User: What surface of the target, a glutaredoxin family protein from an Actinomycetes bacterium, does this nanobody cover?

Target: MQSITVRLIGKPGCHLCDEANLVIEQVVKSFSNVVVEHRNLSEKTEWESEYGDKIPVIHIDDQEFAYWRVDAGALADELLSRGGLPEASESE

Starting nanobody: QVQLQESGGGLVQAGGSLRLSCAASGNISSAYYLGWYRQAPGKERELVAGIFSSGRITYADSVKGRFTISRDNAKNTVYLQMNSLKPEDTAVYYCAVVYALTEGGFRLLLYWGQGTQVTVSS

Co-folded model of the target and the binder:
Amino acid sequence: MQSITVRLIGKPGCHLCDEANLVIEQVVKSFSNVVVEHRNLSEKTEWESEYGDKIPVIHIDDQEFAYWRVDAGALADELLSRGGLPEASESE
Amino acid sequence: QVQLQESGGGLVQAGGSLRLSCAASGNISSAYYLGWYRQAPGKERELVAGIFSSGRITYADSVKGRFTISRDNAKNTVYLQMNSLKPEDTAVYYCAVVYALTEGGFRLLLYWGQGTQVTVSS
């Protein structure tokens, strides 16, 4: 079974990163096979040079999906398309 | 509360075709996403095909070109046409209907059918 990884690349003190993380958390909790990974821009030299002025950058399974902001519906659509498994509802 | 009833499963020879139906008690025209999933013995449930409210369609790589998802809003039914079946397609097939809820933030509400067995003999 493959889990899908949603990665947020950002830095401490980044307000847009905090806002994006809230959206990601809201959407991801609807899925049973999706994990969230938080990474710092400084971890890789190529991230610093490519993404330095456009954080947060959101990747899904190592592919760039969005930057600055993430739309909840767009994220949900992409996760469904990649085989994300929605949690069964208890019908409440 | 939405109830889903799958039908059309059965035993078929490799190379053959089956058409699955999923009749819903709730209105599927308002659904955010309609999906077919399958689960083989000892494996986790996996996506087979899905259709979004926008009309966008997605397929698992293993079924592209062989399976077709469609919907008939007048009959409140979603279909899965399965052609060129292989023994590897043997599984219980489940219909899923997904609604979007925006009250208190975005989230998904999922309903599953009971499943229909598809067995493909070599």
């Amino acid at each position: 079974m493959q889990s899908i990884t949603v990665r947020l690349i950002g830095k401490p003190g980044c307000h847009l990163c905090d806002e994006a993380n809230l959206v990601i958390e809201q959407v991801v909790k609807s899925f049973s096979n999706v994990v969230v990974e938080h990474r710092n821009l400084s971890e890789k030299t190529e991230w610093e040079s490519e993404y330095g002025d456009k954080i947060p950058v959101i990747h899904i399974d190592d592919q760039e999906f969005a930057y600055w902001r993430v739309d909840a519906g767009a994220l949900a659509d992409e996760l469904l398309s990649r085989g994300g498994l929605p949690e069964a509802s208890e019908s409440e | 509360q939405v109830q889903l009833q799958e039908s059309g499963g059965g035993l078929v020879q490799a190379g053959g075709s089956l058409r699955l139906s999923c009749a819903a008690s709730g209105n599927i025209s308002s659904a955010y996403y309609l999906g077919w999933y399958r689960q083989a013995p000892g494996k986790e449930r996996e996506l087979v095909a899905g259709i979004f409210s926008s009309g966008r369609i997605t397929y698992a790589d293993s079924v592209k070109g062989r399976f077709t998802i469609s919907r008939d809003n007048a009959k409140n039914t979603v279909y899965l046409q399965m052609n060129s079946l292989k023994p590897e397609d043997t599984a219980v097939y489940y219909c899923a209907v997904v609604y979007a809820l925006t009250e208190g933030g975005f989230r998904l509400l999922l309903y599953w059918g009971q499943g229909t067995q598809v067995t493909v003999s070599s």

Reply: It covers two helical stretches, around target Q26 to S30 and A72 to S81, and the loop near the C-terminus. Numbering runs sequentially along each chain, not by an antibody scheme. Structures and outcomes alike are computed rather than measured, with each effect read from a comparison of predicted interfaces.

User: What does the first step, V98Y+F106I in CDR3, do?

Reply: It scores far below the start. Y98 reaches target L80, but I106 gives up the phenylalanine's contacts with target G73 and A76, and the pose shifts. Either change could be responsible, and neither is kept.

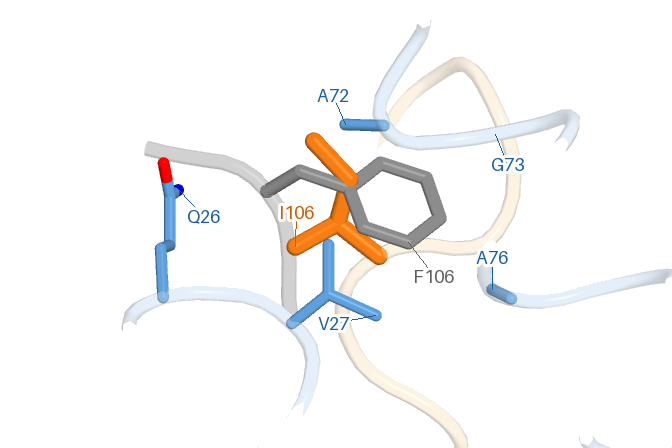
F106I beside target Q26, A72, G73 and A76, with the old side chain gray, the new one orange and target residues blue. Here and below, any dashes link polar atoms that lie close in one sampled model; the description keeps to bonds found in a majority of the models.

User: And L109I+L110I, further along CDR3?

Reply: This pair scores above the start and becomes the best design so far. Binder position 109 still only grazes target S89. I110 keeps the backbone hydrogen bond to S89 and rests on target P86 and A88, though no longer E87. These contacts don't explain the gain.

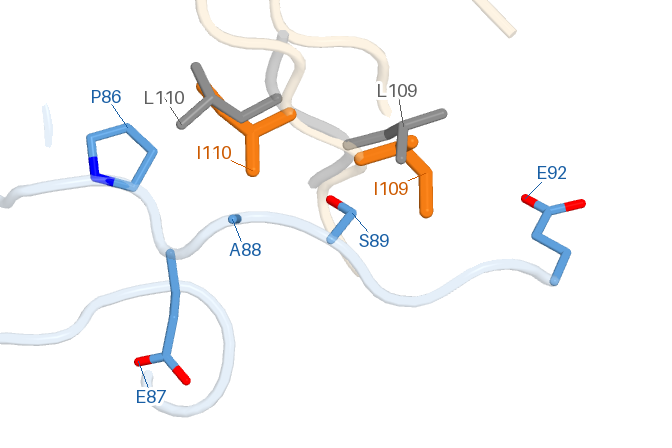
L109I+L110I beside target P86, E87, A88 and S89.

User: What about S30G in the binder's CDR1?

Reply: It scores about level with the best design so far and is not kept. Neither residue makes lasting contact with the target.

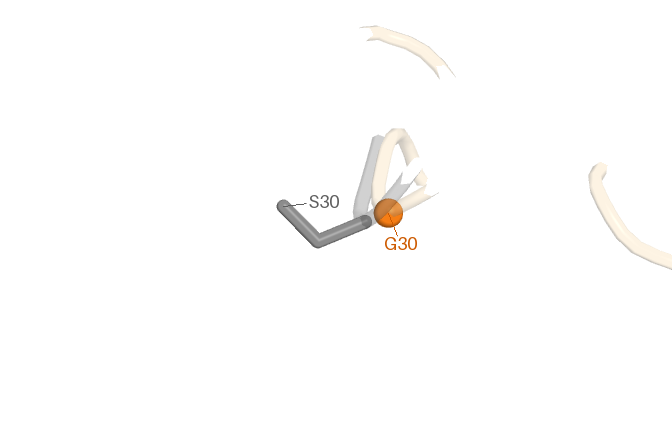
The binder's S30G, with no target residue near enough to draw.

User: How does Y32P+Y33G in CDR1 fare?

Reply: It scores far below the best design so far. Y32's hydrogen bonds to target D77 and the G73 backbone vanish, as does Y33's contact with target L80. Proline and glycine may also disturb the loop's shape.

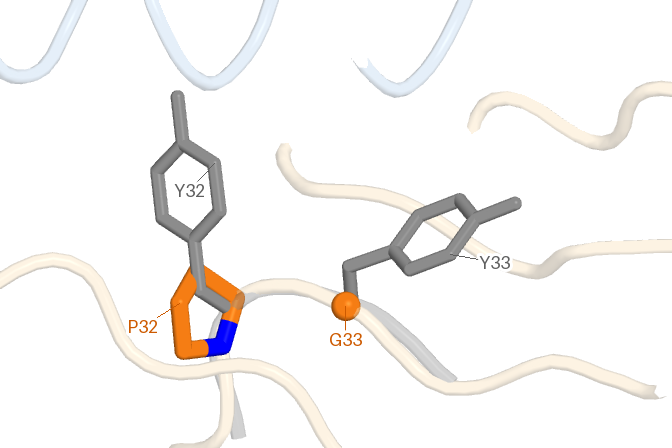
Y32P+Y33G, with the old binder laid onto the new pose and no target residue near enough to draw.

User: And Y32F+Y33I at the same positions?

Reply: That scores below the best design so far. F32 lies against the target helix from G73 to L80 but has no hydroxyl for hydrogen bonding, while I33 only brushes L80. Either loss could matter.

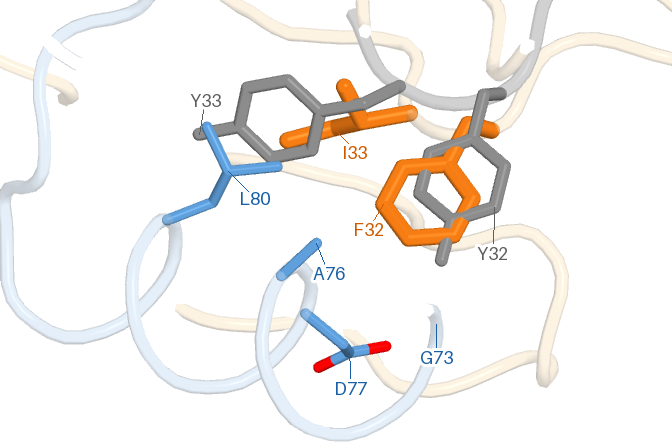
Y32F+Y33I beside target G73, A76, D77 and L80.

User: What comes of Y33P+F106Y?

Reply: The result scores far below the best design so far. P33 still meets target L80, but neighboring Y32 loses its hydrogen bond to target D77. Y106 loses contact with target A76 and the backbone bond to target Q26. Both loops are affected, so the cause is unclear.

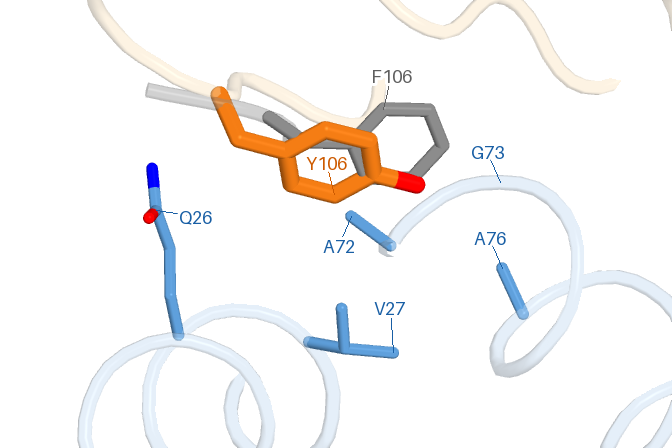
F106Y beside target Q26, V27, A72, G73 and A76.

User: What does R107G in CDR3 do?

Reply: It roughly ties the best design so far, which stays. The arginine only skims target Q26 and S30, so it probably contributes little.

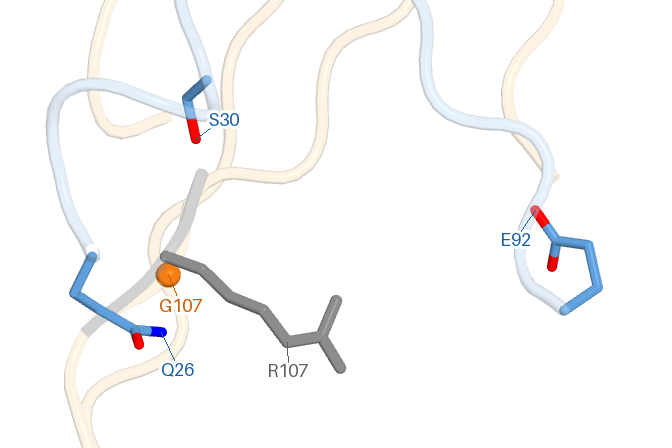
R107G beside target Q26, S30 and E92.

User: How about Y32V+Y33L?

Reply: This also scores about level and is set aside. V32 lacks the tyrosine's hydrogen bonds, but L33 holds on to target L80, and binder L108 gains contact with target A76 and L80. Nonpolar packing may make up for the lost bonds.

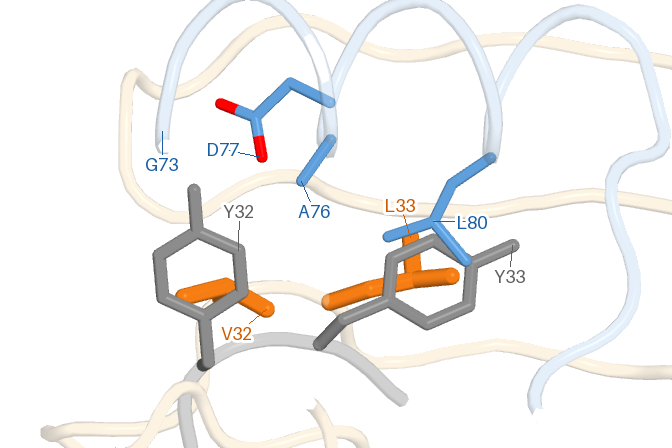
Y32V+Y33L beside target G73, A76, D77 and L80.

User: And R56Y+F106L, in CDR2 and CDR3?

Reply: There is no clear difference from the best design so far, so neither is kept. Y56 loses the arginine's hydrogen bond to target S81. L106 keeps the backbone bond to target Q26 and contact with A72, but leaves V27, G73 and A76. The lost contacts seem dispensable here.

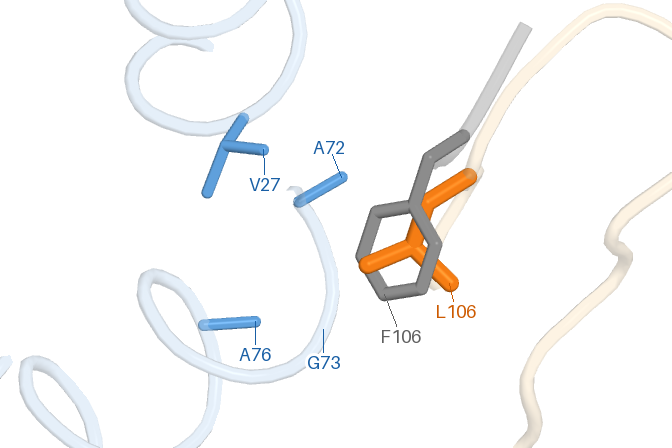
F106L beside target V27, A72, G73 and A76.

User: What does F106L do alone?

Reply: It again scores about level, and F106 stays. Leucine touches only target A72, while binder L108 picks up target L80. An aromatic ring at 106 appears optional.

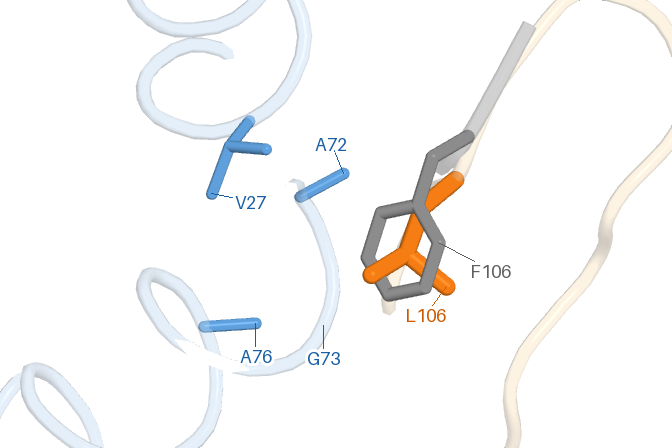
F106L alone, beside target V27, A72, G73 and A76.

User: How does G105L+I109L in CDR3 turn out?

Reply: It scores above the best design so far and takes its place. L105 rests against target Q26, where glycine has no stable contact. Position 109, back to leucine, still only grazes target S89. The added packing is the likelier cause, though this step doesn't separate the two.

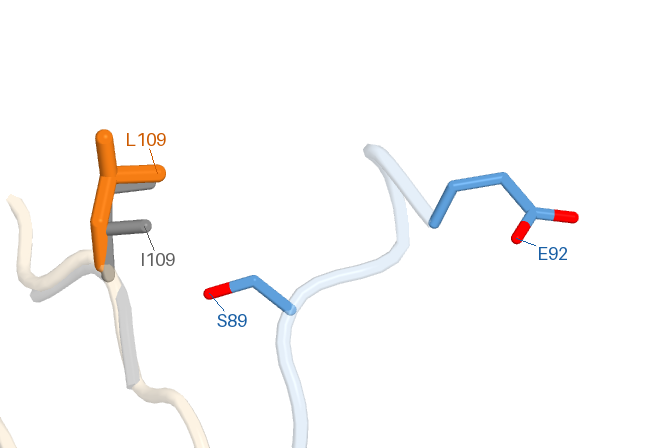
I109L beside target S89 and E92.

User: What about Y32R+I110F?

Reply: It comes out even with the best design so far and is not kept. R32 trades the tyrosine's hydrogen bonds for a salt bridge to target D77. F110 touches target P86 but loses E87 and the bonds to S89. A gain could be masking a loss.

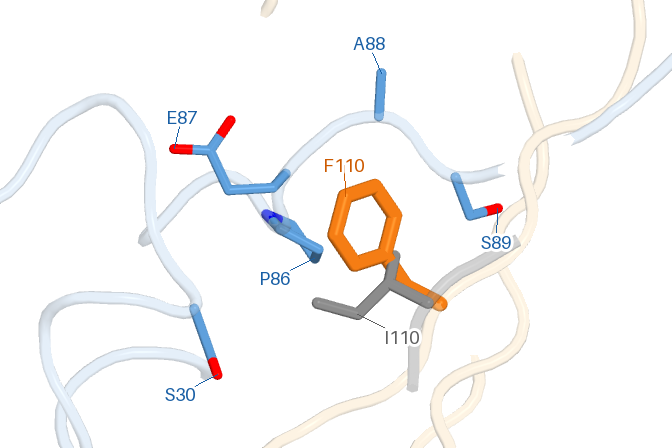
I110F beside target P86, E87, A88 and S89.

User: And Y33M by itself?

Reply: It scores below the best design so far. Methionine still meets target L80, but the binder's framework residues Y37 and L47 lose target P86 and G83, respectively. Perhaps the flexible chain seats the binder less well than tyrosine.

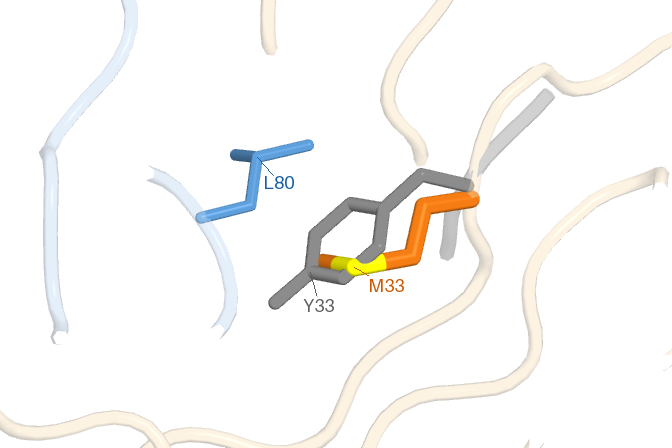
Y33M beside target L80.

User: What happens with T58V+I110L, in CDR2 and CDR3?

Reply: The pair scores below the best design so far. V58 settles against target S81 and L110 adds target A88, but binder R56 loses its hydrogen bond to S81, and framework W112 loses its hold on target P86. Those losses may outweigh the new packing.

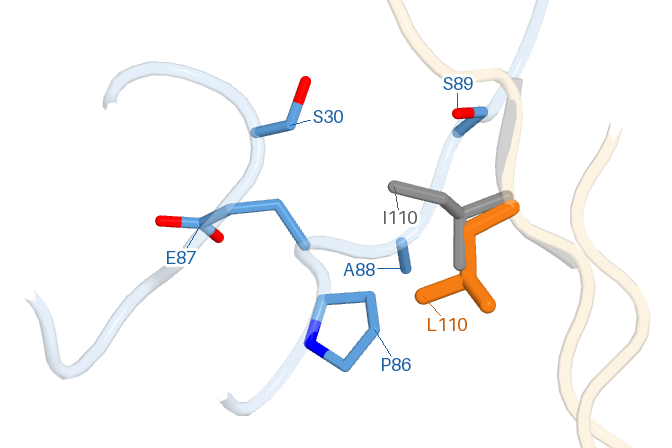
I110L beside target P86, E87, A88 and S89.

User: How does Y33R+Y111I, in CDR1 and CDR3, do?

Reply: It scores far below the best design so far. R33 hydrogen bonds to the backbone of target L80 but brings a charge near that nonpolar side chain. Position 111 has no lasting contact either way, yet neighboring I110 loses its bonds to target S89. Either effect might be costly.

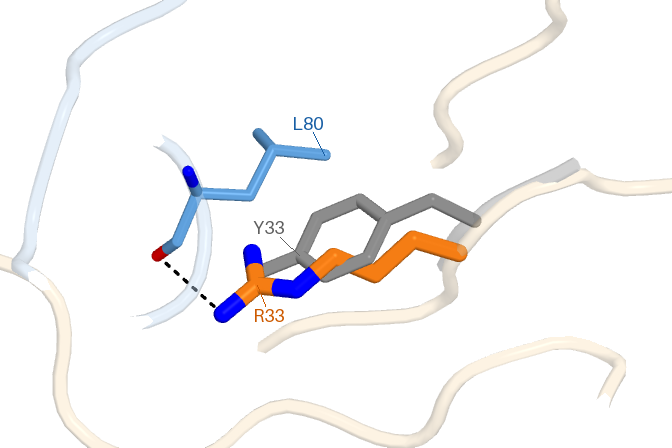
Y33R beside target L80.

User: And F52S+T58I in CDR2?

Reply: This step scores below the best design so far. The F52 ring covers target D77 and L80, whereas the small serine hardly reaches D77. I58 gains contact with target S81, apparently without compensating.

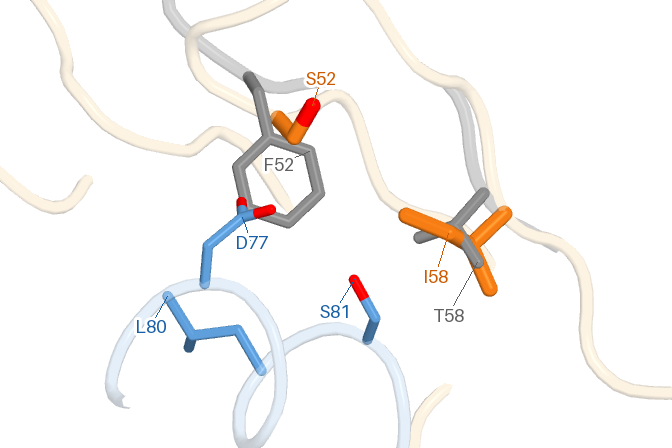
F52S+T58I beside target D77, L80 and S81.

User: What does I110A do?

Reply: It scores above the best design so far and is kept. Alanine gives up target E87 but retains P86 and the backbone bonds to S89. Binder Y32 gains target L80, V98 gains target P86, and L108 regains a backbone bond to target S30. A smaller side chain may let the surfaces settle closer.

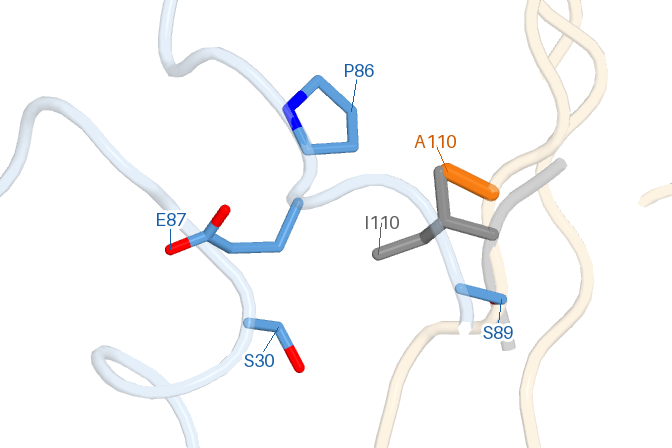
I110A beside target S30, P86, E87 and S89.

User: Which design is best overall?

Reply: The one carrying G105L+L110A relative to the start. It scores far above the starting nanobody, and its interface is predicted with confidence.

Final nanobody: QVQLQESGGGLVQAGGSLRLSCAASGNISSAYYLGWYRQAPGKERELVAGIFSSGRITYADSVKGRFTISRDNAKNTVYLQMNSLKPEDTAVYYCAVVYALTEGLFRLLAYWGQGTQVTVSS

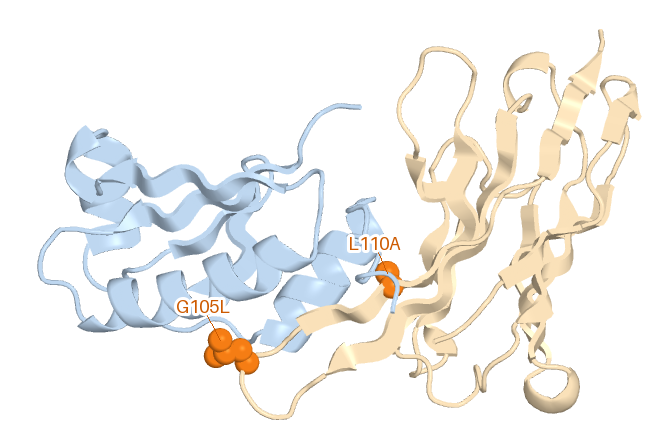
The final complex, with the target pale blue, the binder pale orange and side chains that differ from the start as orange spheres.

User: So what does this target want from a binder?

Reply: The predictions favor aromatic or nonpolar cover around target D77 and L80, supplied by binder Y32, Y33 and F52. Y32 adds hydrogen bonds, though V32 paired with L33 does about as well. In CDR3 they favor leucine at 105 against target Q26, phenylalanine or leucine at 106 against target A72, and a small alanine at 110 whose backbone bonds to target S89. Binder L108 lies on target S30 and F31, and framework Y37, R45, L47 and W112 line the target's C-terminal loop, though no step varies them.

The predictions disfavor methionine at binder position 33. Glycine, proline, isoleucine or arginine there, serine at 52, and V98Y+F106I also look best avoided, although that evidence comes only from paired changes.